Engineer: The target is a putative sigma-54 specific transcriptional regulator from Enterobacteriaceae, possibly a single domain of it.

Target: MPVLIQGETGAGKECVAKYIHTVAFGENDNAPYIGVNCAAIPENMLEATLFGYDKGAFTGAIASVPGKMELANNGTLLLDEIGDMPLALQAKILRVLQEQQVERLGSNRQIKTQFSPDCLHQ

Starting minibinder: ELEIDEDSGLFPAYNEETDMIAIFDMPLRELIRRIEEAIEDEEERERIIRRLREMNRRFLRRIRRR

The predicted pose of the binder on its target:
């Protein structure tokens, strides 16, 4: 096994996040590790990326797409560079975590009931 | 024993109902400051902050048992 190459000085945040994931989920290859770089996503696409959307939610939404938060269930979600995210969206993420449900854009249904693990085994 | 500390700048939180670990690239004190800026209702702010602390405690418990 590779050893840790560096201490906290010079160590990447992603290395710490991956270590947390490994400790929490072990060698479970089915536990997703989802990273979202909030600075790399256009501001107008951040909400759609995180929460997903149903067909017809906006112009160009020709299919339903699950959000990153939904995909991270039973796994780890890293919200990288979250400080670049608008404050209103940060508050929405925290409220969603408090309520433990994610609603896709353009949907009036709870997303948890639409989770399909079969897609992970193909 | 791993302690997630302020040097990393990460705040991990565990949601037991979805078995998900959310990791914020920001320490808790900064998250609280942003909540205070974004949310005007004092009771809502306190609920969210209390929930964040609870989720962090549950994260620590989750990691220590594994």
């Amino acid at each position: 096994m590779p050893v840790l190459i560096q201490g906290e000085t010079g160590a990447g945040k992603e290395c710490v996040a991956k270590y947390i994931h490994t400790v929490a989920f072990g060698e479970n290859d089915n536990a997703p590790y989802i990273g979202v770089n909030c600075a790399a996503i256009p501001e107008n696409m951040l909400e759609a990326t995180l929460f997903g959307y149903d067909k017809g939610a906006f112009t160009g939404a020709i299919a339903s797409v699950p959000g990153k938060m939904e995909l991270a269930n039973n796994g780890t979600l890293l919200l990288d560079e979250i400080g670049d995210m608008p404050l209103a969206l940060q508050a929405k993420i925290l409220r969603v975590l408090q309520e433990q449900q994610v609603e896709r854009l353009g949907s009036n249904r709870q997303i948890k009931t639409q989770f399909s693990p079969d897609c992970l085994h193909q | 024993e791993l302690e997630i500390d302020e040097d990393s700048g990460l705040f991990p939180a565990y949601n037991e109902e979805t078995d998900m670990i959310a990791i914020f690239d920001m320490p808790l004190r900064e998250l609280i400051r942003r909540i205070e800026e974004a949310i005007e209702d004092e009771e809502e702010r306190e609920r969210i902050i209390r929930r964040l602390r609870e989720m962090n405690r549950r994260f620590l418990r989750r990691i220590r048992r594994r």

How does this 66-residue design sit?

Analyst: Every structure and outcome here comes from computation, and none is measured. The binder's third strand, around Ile21 and Ile23, pairs backbone to backbone with target Gly75, Leu77 and Leu79. Binder Phe24, Ile35, Ile48 and Leu52 gather around target Leu94, while binder Ile21, Ile23 and Phe59 meet Ile20 on another target helix. Binder Asp25 forms a salt bridge with target Lys13.

Engineer: What does E1Q/G9P do near the binder's amino terminus?

Analyst: Predicted binding is improved, and this mutant becomes the incumbent. Neither position had a lasting target contact; now Pro9 grazes target Lys13, and binder Leu2 gains target Ile20. Proline may stiffen its loop, but the substitutions cannot be credited separately.

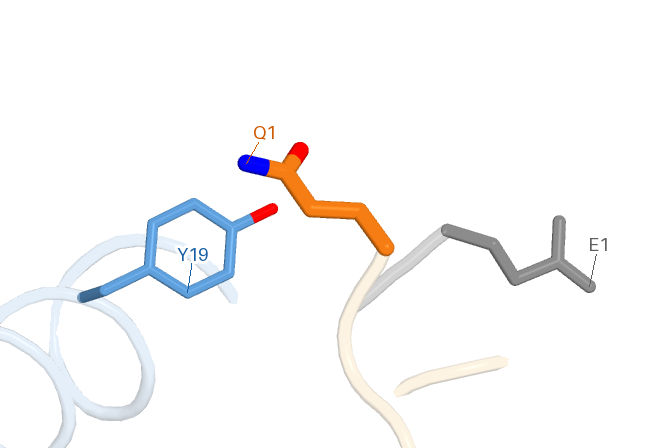
E1Q is shown with target Tyr19, with the old side chain gray, the new one orange and the target blue. The close-ups each come from a single predicted structure, whose polar contacts are dashed; a bond that most other predictions lack is treated as absent in the text.

Engineer: And N15K/R66Y, in the second strand and at the tail?

Analyst: Predicted affinity falls. Binder position 15 stays clear of the target. Arg66 brushed the region around target Ala24, whereas Tyr66 lies against target Leu94 in a different pose, which makes a local cause hard to assign.

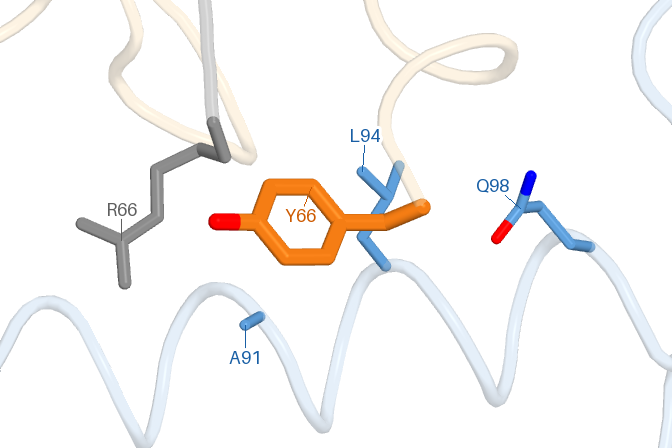
R66Y appears with target Ala91, Leu94 and Gln98, the old binder overlaid on the new pose.

Engineer: What about L2F/I21M, in the first and third strands?

Analyst: Predicted binding is essentially unchanged, so the incumbent stays. Phe2 gives up leucine's contacts with target Tyr19 and Ile20. Met21 preserves the strand pairing and still meets target Ile20 and Phe25, suggesting that a flexible hydrophobic chain can serve here.

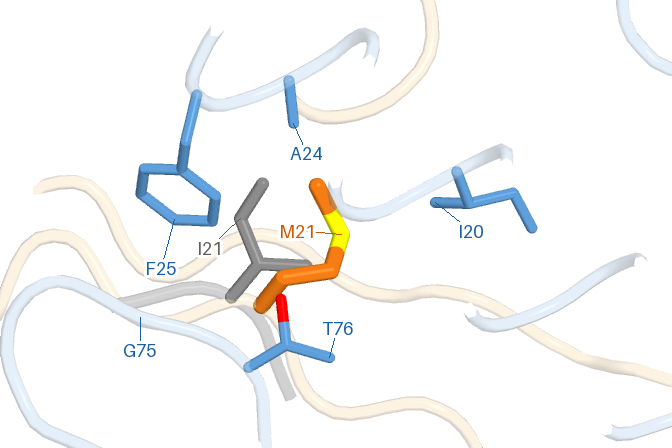
I21M is drawn among target Ile20, Ala24, Phe25 and Thr76.

Engineer: How does M20A/I21V fare in the third strand?

Analyst: The calculation has no real preference, and neither substitution is kept. Ala20 only skims target Ala72, where methionine rested. Val21 loses target Ile20 but retains target Phe25 and the backbone hydrogen bonds, which may be why the trimming is tolerated.

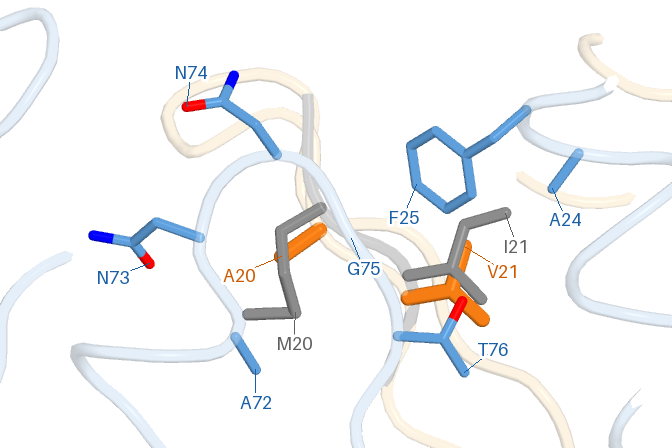
M20A/I21V is shown beside target Phe25, Ala72, Gly75 and Thr76.

Engineer: What happens with I4F/A22I, in a loop and the third strand?

Analyst: Predicted affinity rises, making this the incumbent. Ala22 scarcely reached target Leu77, but Ile22 nestles against target Leu79 and Leu97. Phe4 just brushes target Ile20, where Ile4 had no stable contact. Filling the space between the leucines seems the likelier contribution, though it is not isolated.

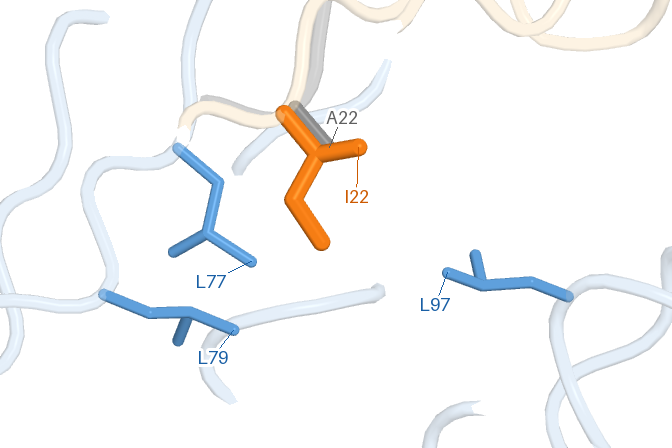
A22I appears with target Leu77, Leu79 and Leu97.

Engineer: And I21Y/D25G, in the third strand and the loop after it?

Analyst: This mutant is disfavored by the calculation. Tyr21 maintains the pairing but loses target Ile20. Gly25 still reaches target Lys13 through its backbone, yet gives up the salt bridge and a hydrogen bond to target Glu81. Either the bulky ring or the missing polar side chain could be responsible.

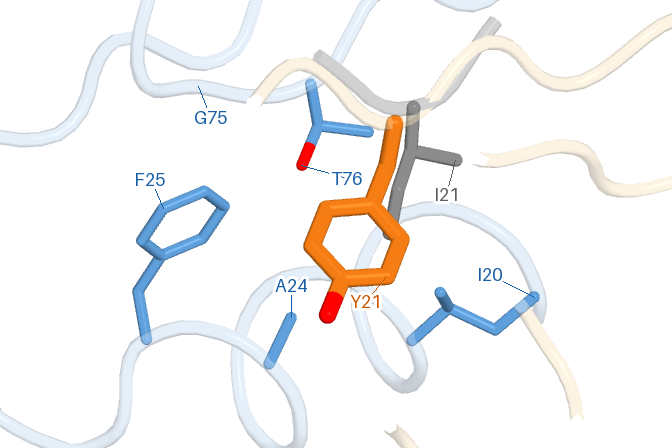
I21Y is drawn with target Ile20, Ala24, Phe25 and Thr76.

Engineer: What of L2F/I39L, in the first strand and between the helices?

Analyst: Predicted affinity stays about level, and the incumbent stands. Leu2 touched target Tyr19; Phe2 adds target Ile5, Ile20 and Val23. Leu39 holds target Ala91 but lets go of target Arg95. These effects may cancel, or both may be small.

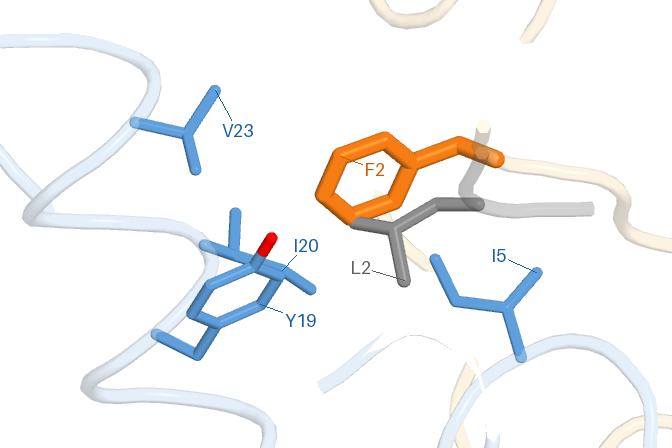
L2F is shown among target Ile5, Tyr19, Ile20 and Val23.

Engineer: How do the loop substitutions L10I/E17D compare?

Analyst: They leave predicted binding about unchanged and are not carried forward. Like leucine, Ile10 lies against target Lys13 and Val16. Asp17 hydrogen-bonds to target Gln100, which glutamate leaned on. Both preserve their chemistry and their partners.

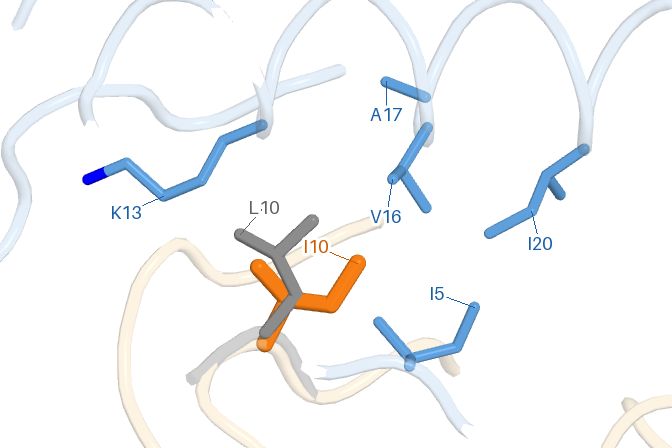
L10I appears beside target Lys13, Val16, Ala17 and Ile20.

Engineer: And L10V/I39Q, also in loops?

Analyst: Predicted binding is reduced. The shorter Val10 keeps target Lys13 but no longer reaches target Val16, and polar Gln39 abandons isoleucine's contacts with target Ala91 and Arg95. Lost nonpolar packing at either site could account for it.

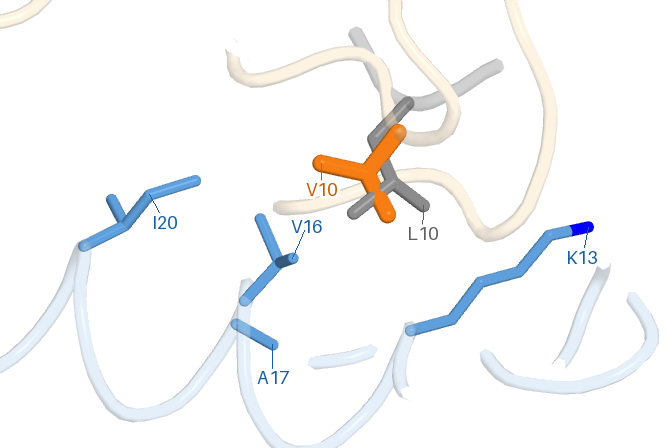
L10V is drawn with target Lys13, Val16, Ala17 and Ile20.

Engineer: What does the loop pair L10Y/D25K give?

Analyst: Lower predicted affinity. Tyr10 retains target Val16 and trades packing against target Lys13 for a hydrogen bond to its backbone. Lys25 makes a salt bridge to target Asp80 instead of Lys13. That looks attractive, but a positive charge beside the target's lysine may cost more, and tyrosine may contribute too.

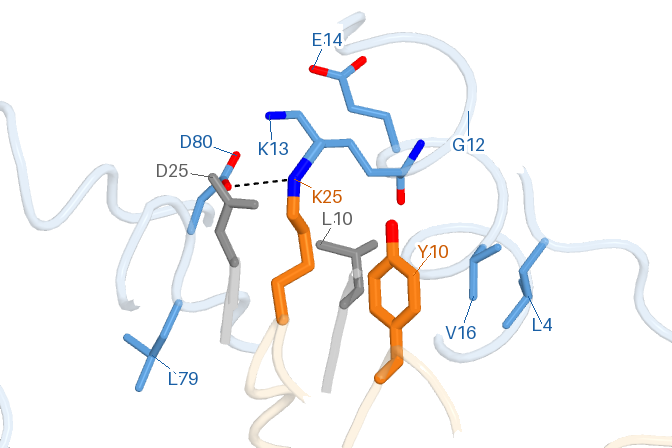
L10Y/D25K is shown with target Lys13, Val16, Leu79 and Asp80.

Engineer: What about L10R/E37D, in a loop and the first helix?

Analyst: The calculation disfavors it. Arg10 hydrogen-bonds to the backbone of target Lys13 but loses target Val16, and the shorter Asp37 largely withdraws from target Leu87. Both leave hydrophobic target surface less covered, a plausible cost.

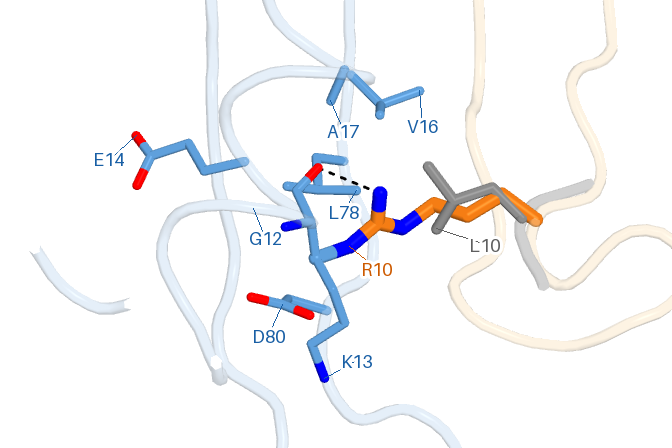
L10R appears near target Lys13, Glu14, Val16 and Asp80.

Engineer: And I21N/D25K, in and just beyond the third strand?

Analyst: Predicted affinity falls sharply. Asn21 keeps the pairing and hydrogen-bonds to target Thr76, but loses target Ile20, Ala24 and Phe25. Lys25 swaps the salt bridge with target Lys13 for bridges to target Glu14 and Asp80. The drop exceeds that of the other D25K mutant, suggesting that asparagine suits this hydrophobic patch poorly.

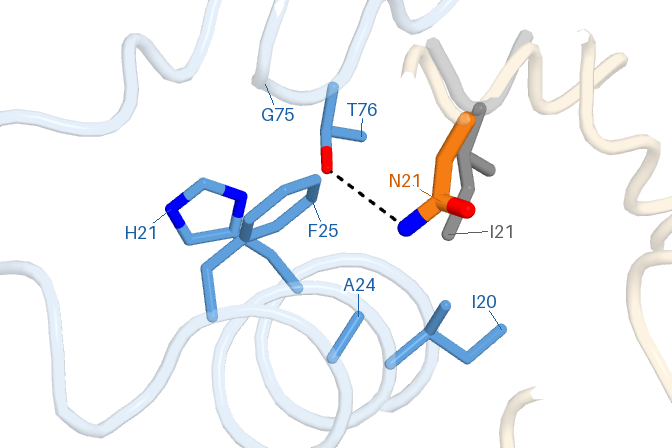
I21N is drawn among target Ile20, Ala24, Phe25 and Thr76.

Engineer: How about L10M/R47I, in a loop and the second helix?

Analyst: Predicted binding is much the same, so the incumbent remains. Met10 covers target Lys13 and Val16 as leucine did. Ile47 settles against target Gln98, which arginine only grazed, without evident benefit.

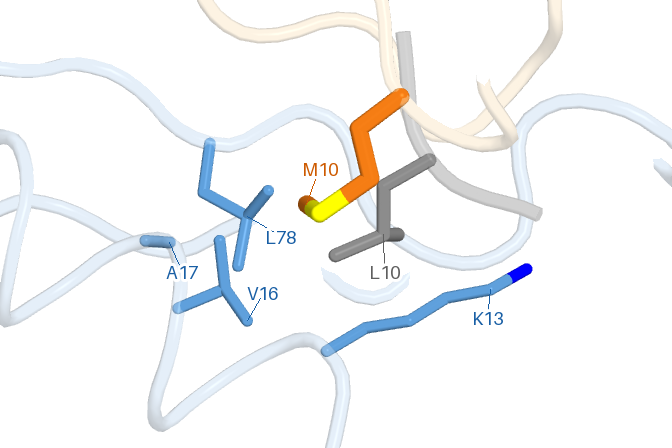
L10M is shown with target Lys13, Val16, Ala17 and Leu78.

Engineer: What follows from M20R/E44R, in the third strand and second helix?

Analyst: Predicted affinity is roughly unchanged, and the pair is not adopted. Arg20 loses methionine's contact with target Ala72, Arg44 loses glutamate's salt bridge to target Arg95, and the pose shifts. The contacts do not explain why this is tolerated.

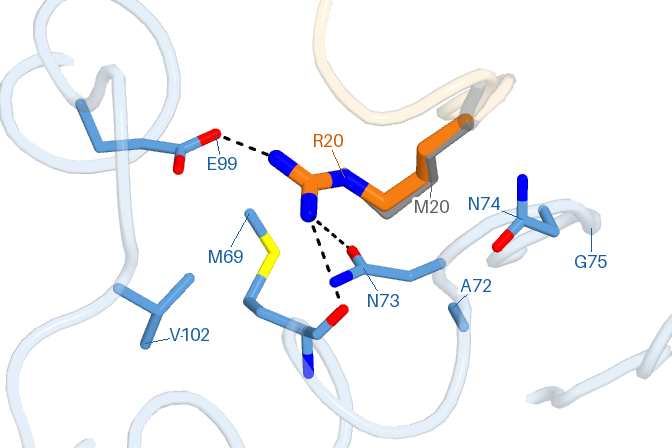
M20R appears with target Met69, Ala72, Asn73 and Glu99.

Engineer: And Q1E/I22A, which restores starting residues in the strands?

Analyst: Predicted binding is reduced. Glu1 gains a backbone hydrogen bond with target Val3, but Ala22 loses target Leu79 and hardly reaches target Leu97. This supports a role for hydrophobic bulk at binder position 22, although again it does not change alone.

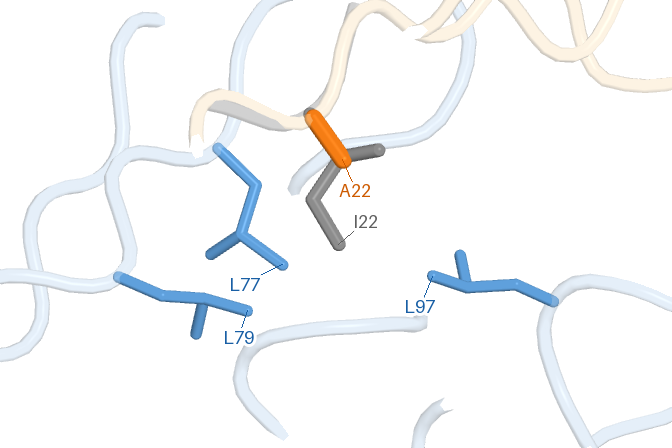
I22A is drawn beside target Leu77, Leu79 and Leu97.

Engineer: What does L2R/F4Y do near the amino terminus?

Analyst: Predicted affinity is lower. Leu2 rested on target Tyr19 and Phe4 skimmed target Ile20, while neither replacement holds a persistent contact. More polar side chains may be less suited to this hydrophobic helix face.

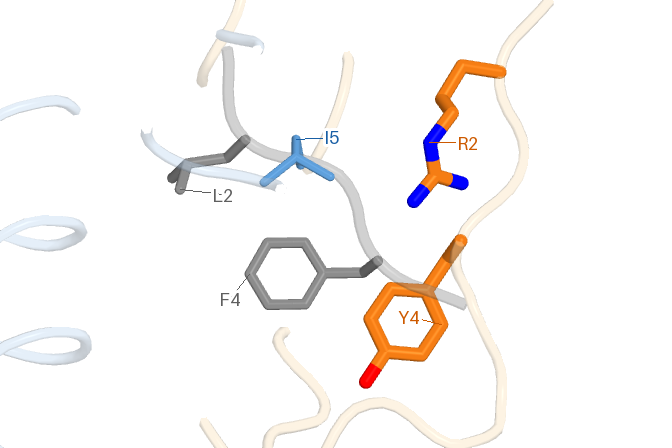
L2R/F4Y is shown with target Ile5, the old binder overlaid on the new pose.

Engineer: How does R34N/E37R fare in the first helix?

Analyst: It is favored by the calculation and becomes the incumbent. Asn34 keeps arginine's contact with target Leu87 and hydrogen bond to target Gln90, but releases target Gly83. Arg37 lies against target Leu87 as glutamate did. The contacts offer no clear reason for the gain.

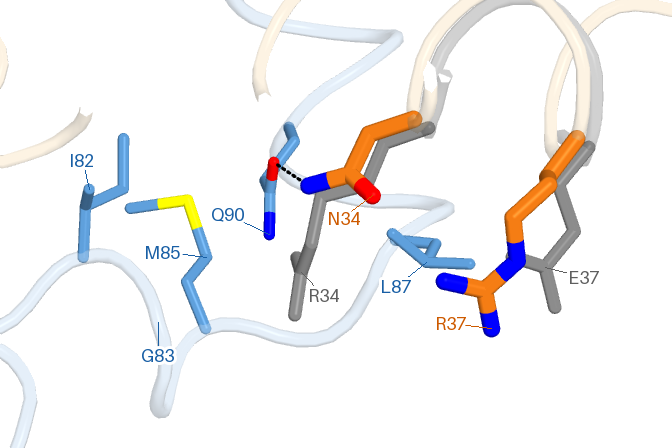
R34N/E37R appears with target Gly83, Leu87 and Gln90.

Engineer: And D25S/I35A, in a loop and the first helix?

Analyst: Predicted binding is effectively unchanged, leaving the incumbent in place. Ser25 replaces the salt bridge with hydrogen bonds to target Lys13 and Asp80, and removes a negative charge beside the latter, which may compensate. Ala35 retains little of isoleucine's contact with target Leu94.

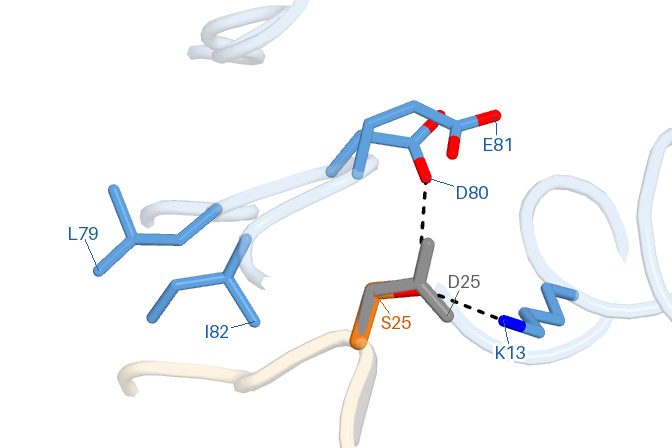
D25S is drawn with target Lys13, Leu79, Asp80 and Glu81.

Engineer: Which design comes out best overall?

Analyst: The one carrying E1Q/I4F/G9P/A22I/R34N/E37R. Its predicted binding is greatly improved over the start, and its interface is modelled with confidence.

Final sequence: QLEFDEDSPLFPAYNEETDMIIIFDMPLRELIRNIERAIEDEEERERIIRRLREMNRRFLRRIRRR

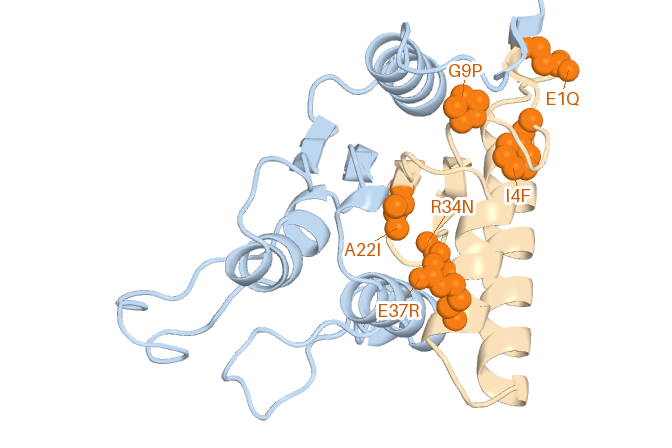
The whole final complex has the target in pale blue and the binder in pale orange, with side chains that differ from the start as orange spheres.

Engineer: What does this target want from a binder?

Analyst: The predictions favor a strand paired along target Gly75 to Leu79, with hydrophobic side chains on both faces. On one, binder Ile21 and Ile23 meet the region around target Ile20; methionine and valine are also tolerated at binder position 21. On the other, binder Ile22 and Phe24 address target Leu79, Leu94 and Leu97, supported by nonpolar residues of the binder's helices.

Around that core, they favor a hydrophobic residue at binder position 2, and leucine, isoleucine or methionine at position 10, long enough to reach target Val16. Binder position 25 suits aspartate or serine, whose side chains can engage target Lys13, and position 39 suits isoleucine or leucine against target Ala91. Binder Gln1 with Pro9, and Asn34 with Arg37, are favored as pairs.

Because the substitutions come in pairs, what to avoid is inferred. In the binder, the predictions point away from asparagine or tyrosine at 21, alanine at 22, glycine or lysine at 25, valine, tyrosine or arginine at 10, arginine at 2 and glutamine at 39. They tend to favor keeping the target's hydrophobic patches covered over trading that cover for new polar contacts.